Q: The target is the cell division protein BolA from Gammaproteobacteria: MNKPEIAPIDHADITQRIVEQLPGAEVDVEGEDCNATVTVISDRFEGLASVKRQQMVLAGFADVLASGRLHALSVKPYTLAEWNERHTNLVQISL
The starting antibody Fv, numbered sequentially along its heavy (H:) and light (L:) chains, is: VH: QVQLQQSGPGLVKPSGTLSLTCAVSGASITPYDYLSWVRQSPGRGLEWIGGINIDGNTLYSPSLKSRVTMSVDQPKNQFSLHLTSVTAADTAVYYCAREHITRVYWGQGTLVTVSS VL: DIQLTQSPSSLSVSVGDRVTITCRASQAIEDLLAWYQQKPGKAPKLLLYAADSLKSGVPSRFSGSGSGTDFTLTISSLQPEDFATYYCQHDSLPWFFGGGTKVEIK

The two are predicted to dock like this:
Amino acid sequence: MNKPEIAPIDHADITQRIVEQLPGAEVDVEGEDCNATVTVISDRFEGLASVKRQQMVLAGFADVLASGRLHALSVKPYTLAEWNERHTNLVQISL
Amino acid sequence: QVQLQQSGPGLVKPSGTLSLTCAVSGASITPYDYLSWVRQSPGRGLEWIGGINIDGNTLYSPSLKSRVTMSVDQPKNQFSLHLTSVTAADTAVYYCAREHITRVYWGQGTLVTVSS
Amino acid sequence: DIQLTQSPSSLSVSVGDRVTITCRASQAIEDLLAWYQQKPGKAPKLLLYAADSLKSGVPSRFSGSGSGTDFTLTISSLQPEDFATYYCQHDSLPWFFGGGTKVEIK
């Protein structure tokens, strides 16, 4: 049985595109329909300003944003150290 | 599909040790996980007991720090709570929780009663 | 330590009512504020994180607002399944919870 027209981008596809751009990144996707928010943890963000980090993530989505398979993508980019600083005091300093 | 299954005794004698284990299924514990124990007394709110990561780094509630230890058994995909020198004030429903980035998963809860 | 003060401690309301619950932090916590729903005999269920971000699968009648110290959970039109206790939480380890707000049928 033939599949109908291309469905809106799903969360697995969002994750895959980000990991292709940022190998080893940890990605969490939330959202409904054609809108998504991603939390991306990658040490490749080290030393980069927020705008540059967002550009790195969004680079893989131009086609789906143009087609309307994705209407909006909000990007929350962190290094692991930045994520831990915000969300935990469990970090052990190793010297 | 990720599930946290708690196990351990529901009755503990005063001055004894409360011991609970949380088994994670449907995903492995990773370096991105924060693993917590939380308790809730009848008619009271939620109280965080402590947290641990995959590397064994811990942070404990200051009021419980002298009596609490936590551990992770990575091969078994489990983490555990030990609370020593218990009294009636430690009677509560105990929950394990796994925080993975923005997702939080909870165990089913275990009522632990401290009684002679 | 961070103290979270919820108001009110309980509400008596009818189906269809607009419900507003507030949470005030003793010091600024940015947007690191989560909201949980808990029904008797069940574990807490996460509704919102980062003050206003709705978890997938949570009905759109739930919304959150605030940053810094003052936060609000709103249920725009209460449904029968929404009678529960609601907790705010500082979503950074160590965790701190508000005292809870019990939403009851009038």

A: Every structure and binding outcome here comes from prediction, not measurement.

Q: The first trial changes H:tyrosine 32 to arginine, L:serine 92 to glutamate and L:leucine 93 to arginine. Is predicted binding stronger or weaker?

A: Much weaker. In the parent, meaning the best design so far, H:Tyr32 rests against target Glu26, Ile41 and Leu80, and L:Leu93 against target Thr88 and Leu90. L:Ser92 hydrogen-bonds to the backbone of target Arg86. Charged side chains may suit these partly nonpolar surfaces poorly, but the variant cannot be placed reliably.

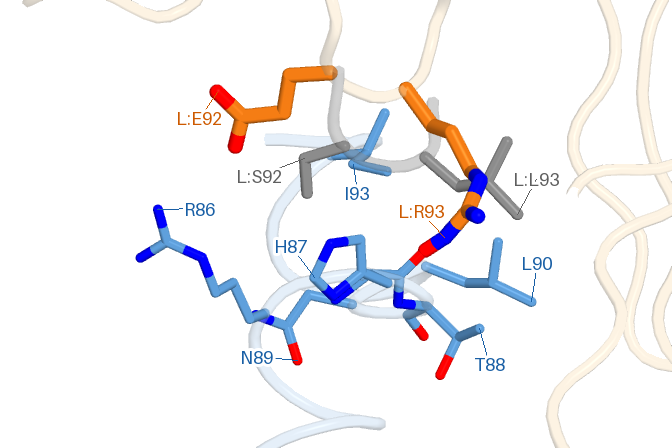
L:leucine 93 to arginine and L:serine 92 to glutamate beside target Arg86 through Leu90, with old side chains gray, new ones orange and target residues blue. Each close-up shows one of several predicted models, with close polar atoms joined by dashes; the text counts only contacts that most of the models share.

Q: Do H:leucine 59 to tyrosine and H:isoleucine 101 to glutamine leave binding unchanged?

A: No, predicted binding drops sharply. H:Ile101 nestles among target Glu26, Asp28, Thr39, Ile41 and Trp83, while H:Leu59 meets target Asn89 and Leu90. A polar amide may be a poor substitute for isoleucine's hydrocarbon, though the new contacts are uncertain and the bulkier tyrosine could share the blame.

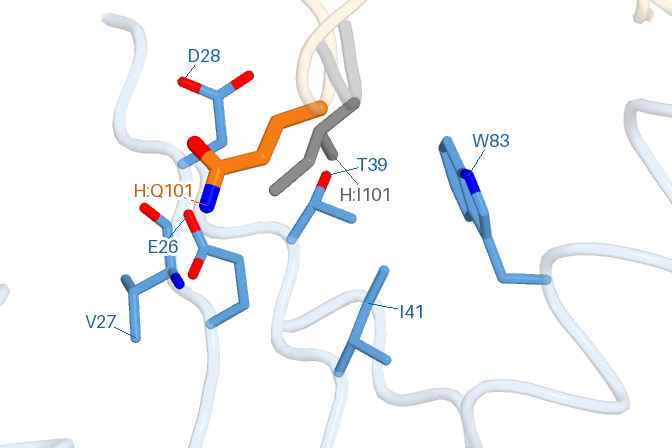
H:isoleucine 101 to glutamine, overlaid on the parent's pose, among target Glu26, Asp28, Thr39, Ile41 and Trp83.

Q: Suppose someone changes H:glycine 51 to methionine, L:serine 92 to leucine and L:leucine 93 to histidine. Is that an upgrade?

A: No, a predicted downgrade. H:Gly51 only grazes target Leu90, and the light-chain pair lies along target Arg86 through Leu90. Larger side chains might crowd this stretch, but there is no dependable structure to confirm it.

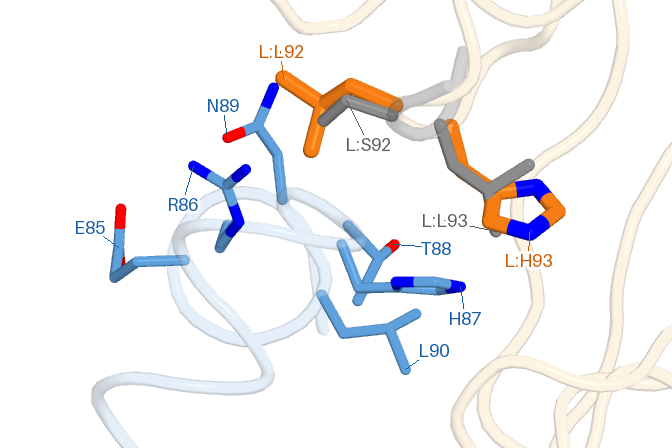
L:leucine 93 to histidine and L:serine 92 to leucine along target Arg86 through Leu90.

Q: How does a variant with H:tyrosine 32 to histidine and L:serine 56 to lysine compare with the parent?

A: It probably underperforms by a wide margin. Histidine offers less surface than tyrosine to target Ile41 and Leu80, and lysine removes the hydroxyl that bonds to target Glu30. A positive charge near that glutamate sounds attractive, but where it ends up is unresolved.

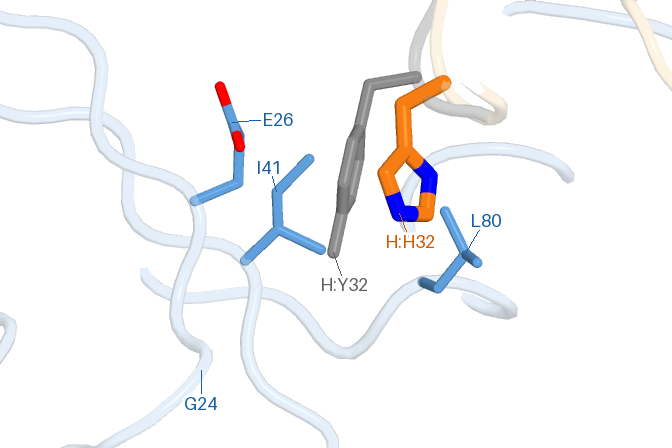
H:tyrosine 32 to histidine, overlaid on the parent's pose, near target Glu26, Ile41 and Leu80.

Q: Do H:tyrosine 34 to isoleucine, L:serine 92 to glycine and L:proline 94 to asparagine leave binding intact?

A: No, they badly impair modelled binding. H:Tyr34 hydrogen-bonds to target Asn84 and leans on Thr88 and Leu90, and isoleucine cannot make that bond. Adding glycine and removing the proline beside target Asn89 may also loosen the light-chain loop. The variant's own placement is unclear.

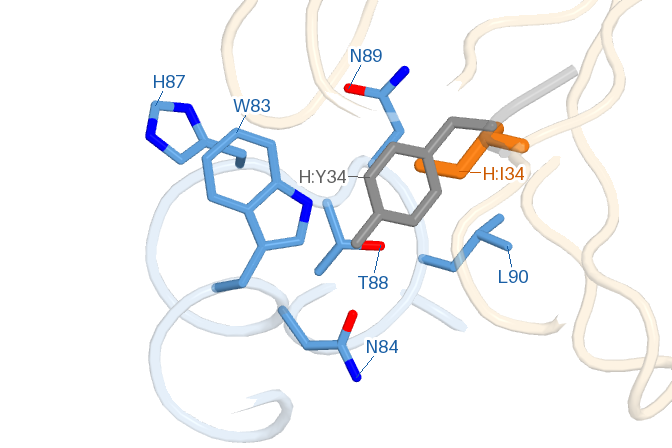
H:tyrosine 34 to isoleucine near target Asn84, Thr88 and Leu90.

Q: Should H:isoleucine 52 to leucine, H:leucine 59 to methionine and L:serine 56 to glycine go into affinity maturation?

A: No, they are predicted to undermine binding. Both heavy-chain edits reshape nonpolar side chains near target Leu90, while glycine gives up the serine hydroxyl that bonds to target Glu30. Either could matter, and no trustworthy pose emerges to separate them.

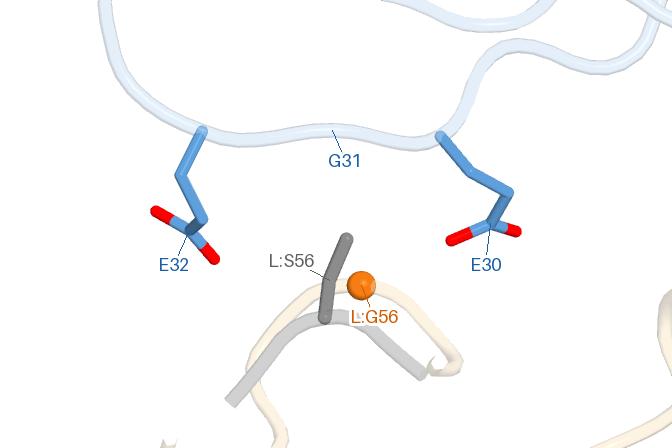
L:serine 56 to glycine beside target Glu30, Gly31 and Glu32.

Q: Pick the word for binding with H:isoleucine 54 to leucine and H:leucine 59 to asparagine: stronger or weaker?

A: Weaker, by prediction, so the starting design remains the parent. H:Ile54 has no lasting contact with the target, whereas H:Leu59 lies against target Asn89 and Leu90. Losing that nonpolar contact is a plausible cause, though the variant's geometry is uncertain.

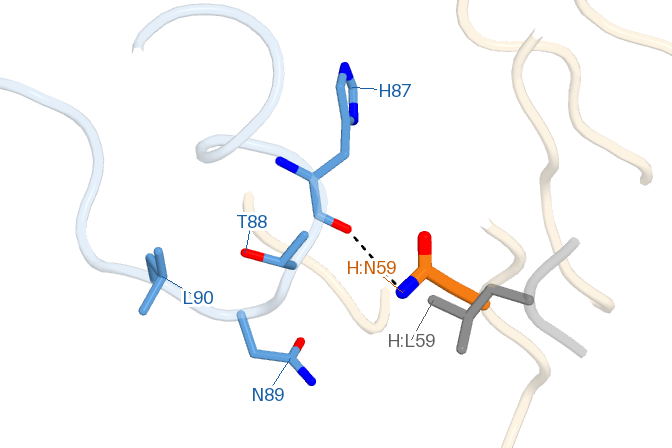
H:leucine 59 to asparagine near target Asn89 and Leu90.

Q: Do H:aspartate 55 to leucine, H:arginine 103 to lysine and L:serine 92 to alanine leave binding unchanged?

A: No, predicted binding rises greatly, and this becomes the parent. H:Arg103 forms a salt bridge with target Asp28; the lysine pairs with Asp28 and Glu30 and hydrogen-bonds to the Val29 backbone. Its compact charged tip may fit this acidic strand better.

L:Ala92 gives up the bond to the target Arg86 backbone but stays against His87. Neither residue at H:55 holds a steady contact, and H:Thr102 now also presses on target Asp28. No single edit can take the credit.

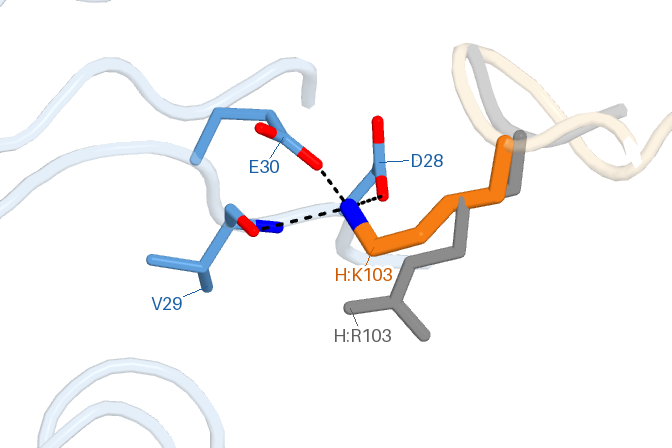
H:arginine 103 to lysine beside target Asp28, Val29 and Glu30.

Q: Suppose H:serine 28 to threonine and L:leucine 93 to isoleucine come next. Is that an upgrade?

A: Yes, a predicted upgrade, and both carry forward. L:Ile93 keeps the backbone-to-backbone bonds with target His87 and Asn89 and touches Leu90 as well as Thr88. Its branching near the backbone may favor this extended pairing. H:Thr28, like the serine, makes no stable contact, while H:Asn53 and H:Asn57 gain bonds to the target Val91 backbone.

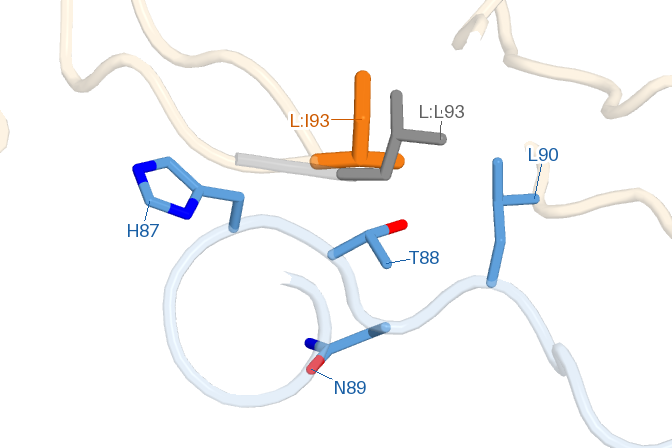
L:leucine 93 to isoleucine along target His87 through Leu90.

Q: Evaluate H:tyrosine 32 to tryptophan with L:leucine 32 to lysine against the parent.

A: The pair probably falls far short. Tryptophan keeps the tyrosine's partners and adds target Leu95. L:Leu32 sits against target Arg86 and His87; lysine bonds to the Arg86 backbone but brings like charges together, which may be costly. Although H:Glu99 gains a bond to target His87, H:Tyr34 loses its hold on target Asn84, His87 and Thr88.

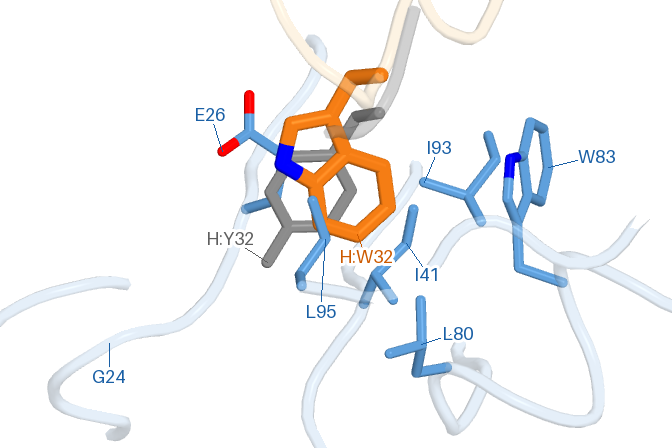
H:tyrosine 32 to tryptophan among target Glu26, Ile41, Leu80 and Leu95.

Q: Does binding survive H:tyrosine 32 to arginine and L:proline 94 to isoleucine intact?

A: No, it is predicted to suffer severely. The edits remove the aromatic ring covering target Ile41 and Leu80 and the rigid proline against target Asn89. No convincing complex emerges, but every replacement of H:Tyr32 so far accompanies a large loss, suggesting that tyrosine fits particularly well.

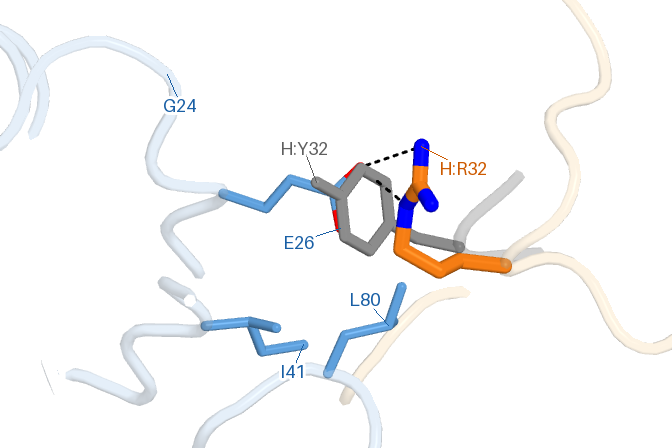
H:tyrosine 32 to arginine near target Glu26, Ile41 and Leu80.

Q: Do H:tyrosine 34 to valine, H:lysine 103 to arginine and L:serine 53 to glutamate belong in affinity maturation?

A: No, they greatly weaken computed binding. Valine touches target Leu90 but lacks the tyrosine's bond to Asn84 and its contact with His87 and Thr88. L:Glu53 turns a glancing contact with target Lys76 into a salt bridge, and H:Arg103 keeps the lysine's partners, although H:Thr102 eases off target Asp28. The missing tyrosine seems the likeliest cause.

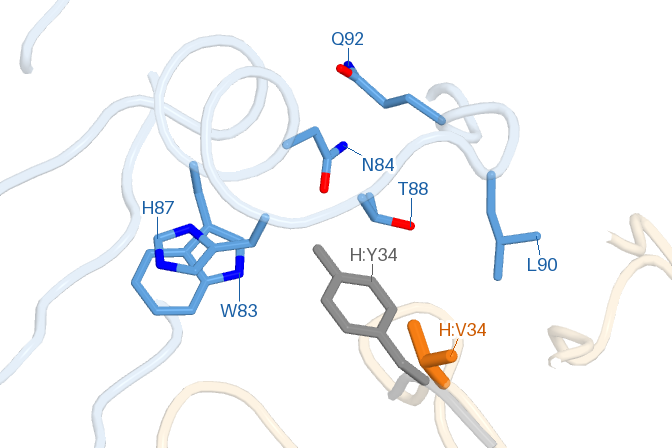
H:tyrosine 34 to valine near target Asn84, His87, Thr88 and Leu90.

Q: Stronger or weaker with H:tyrosine 34 to serine, H:threonine 102 to asparagine and L:glutamate 30 to tryptophan?

A: Far weaker in the prediction. Serine, apparently too short to reach target Asn84, merely brushes Thr88 and Leu90. H:Asn102 bonds to target Thr39 instead of Asp28, and L:Trp30 lies against target Arg86 without the glutamate's salt bridge. The bonds to target Val91 also disappear, so several losses may add up.

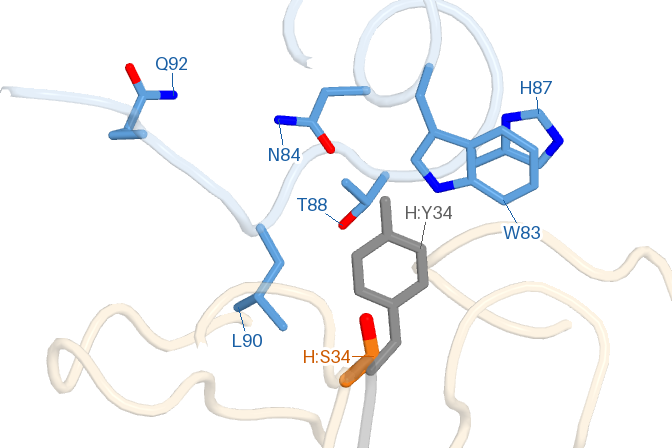
H:tyrosine 34 to serine near target Asn84, His87, Thr88 and Leu90.

Q: Is binding unchanged by H:lysine 103 to arginine, L:alanine 92 to serine and L:isoleucine 93 to leucine?

A: No, modelled binding falls steeply. These restored starting residues keep the parent's partners, and serine even regains its bond to the target Arg86 backbone. Elsewhere, H:Tyr34 shifts from target His87 to Leu90, H:Asn53 loses its bond to target Val91, and H:Thr102 sits less snugly on target Asp28. The contacts explain little of so large a drop, but the parent's trio appears to matter as a set.

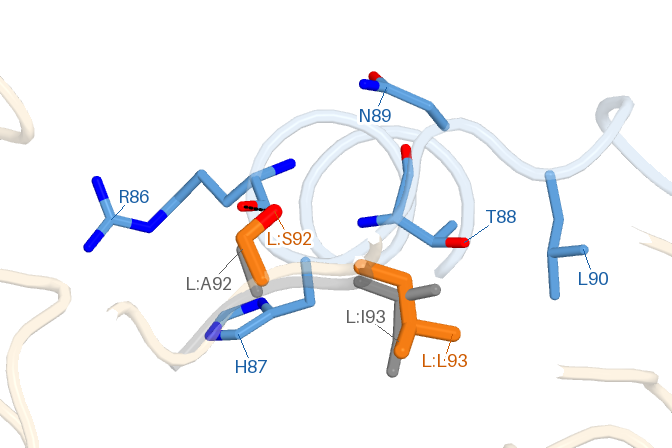
L:isoleucine 93 to leucine and L:alanine 92 to serine along target Arg86 through Leu90.

Q: Would H:proline 31 to isoleucine with L:serine 53 to asparagine be an upgrade?

A: Yes, an upgrade is expected, and this becomes the parent. Proline has no consistent contact, whereas H:Ile31 reaches target Leu80, plausibly extending the nonpolar patch beside H:Tyr32. L:Asn53 only skims target Lys76, as serine does. The bonds to target Val91 vanish, so they seem dispensable.

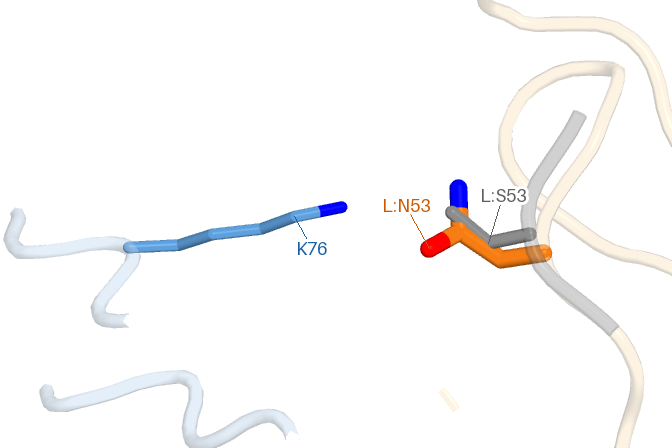
L:serine 53 to asparagine beside target Lys76.

Q: How do H:isoleucine 101 to valine and L:proline 94 to threonine fare against the parent?

A: They probably do much worse, so the parent stays. The shorter valine retains target Asp28, Thr39, Ile41 and Trp83 but loses Glu26, and threonine lets go of target Asn89. H:Ile31 also parts from target Leu80, and H:Tyr34 from target Asn84 and His87, suggesting that small edits can unsettle the wider interface.

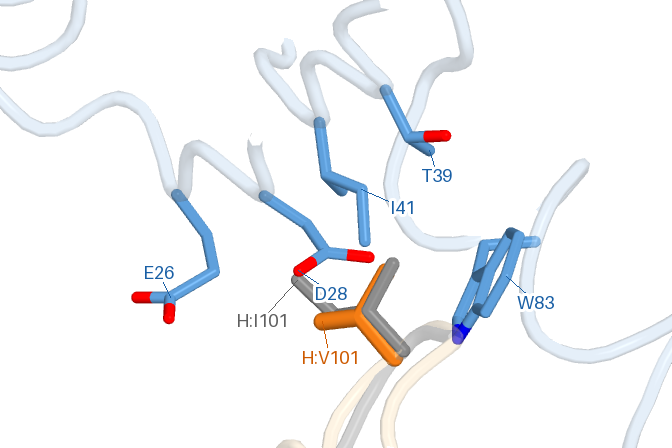
H:isoleucine 101 to valine among target Glu26, Asp28, Thr39, Ile41 and Trp83.

Q: Which design is best overall?

A: The one from the fifteenth trial, predicted to bind far better than the start: VH: QVQLQQSGPGLVKPSGTLSLTCAVSGATITIYDYLSWVRQSPGRGLEWIGGINILGNTLYSPSLKSRVTMSVDQPKNQFSLHLTSVTAADTAVYYCAREHITKVYWGQGTLVTVSS VL: DIQLTQSPSSLSVSVGDRVTITCRASQAIEDLLAWYQQKPGKAPKLLLYAADNLKSGVPSRFSGSGSGTDFTLTISSLQPEDFATYYCQHDAIPWFFGGGTKVEIK

It carries H:serine 28 to threonine, H:proline 31 to isoleucine, H:aspartate 55 to leucine, H:arginine 103 to lysine, L:serine 53 to asparagine, L:serine 92 to alanine and L:leucine 93 to isoleucine. Its interface is modelled with confidence.

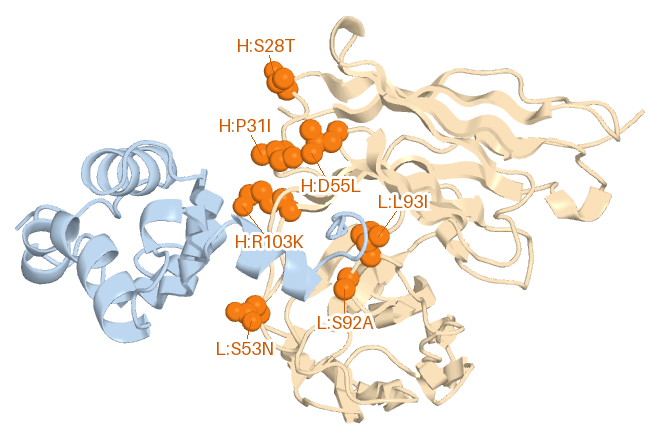
The final complex, with the target pale blue, the binder pale orange and side chains that differ from the start as orange spheres.

Q: What does this target want from a binder?

A: Along the target's acidic strand, the predictions favor positive charges and hydrogen-bond donors: H:Lys103 at Asp28 and Glu30, H:His100 at Glu26, H:Thr102 at Asp28, and L:Lys55 and L:Ser56 at Glu30. Over target Ile41, Leu80 and Trp83, they favor nonpolar cover from H:Ile31, H:Tyr32 and H:Ile101.

Along target Asn84 through Leu90, they favor the ring and hydroxyl of H:Tyr34, small L:Ala92, branched L:Ile93 with its backbone pairing, and rigid L:Pro94. Acidic L:Glu30 and L:Asp31 complement target Arg86.

They argue against replacing H:Tyr32 or H:Tyr34, making H:Ile101 shorter or polar, and putting positive charge beside target Arg86. Because the edits come in groups, each preference at a single position remains an inference.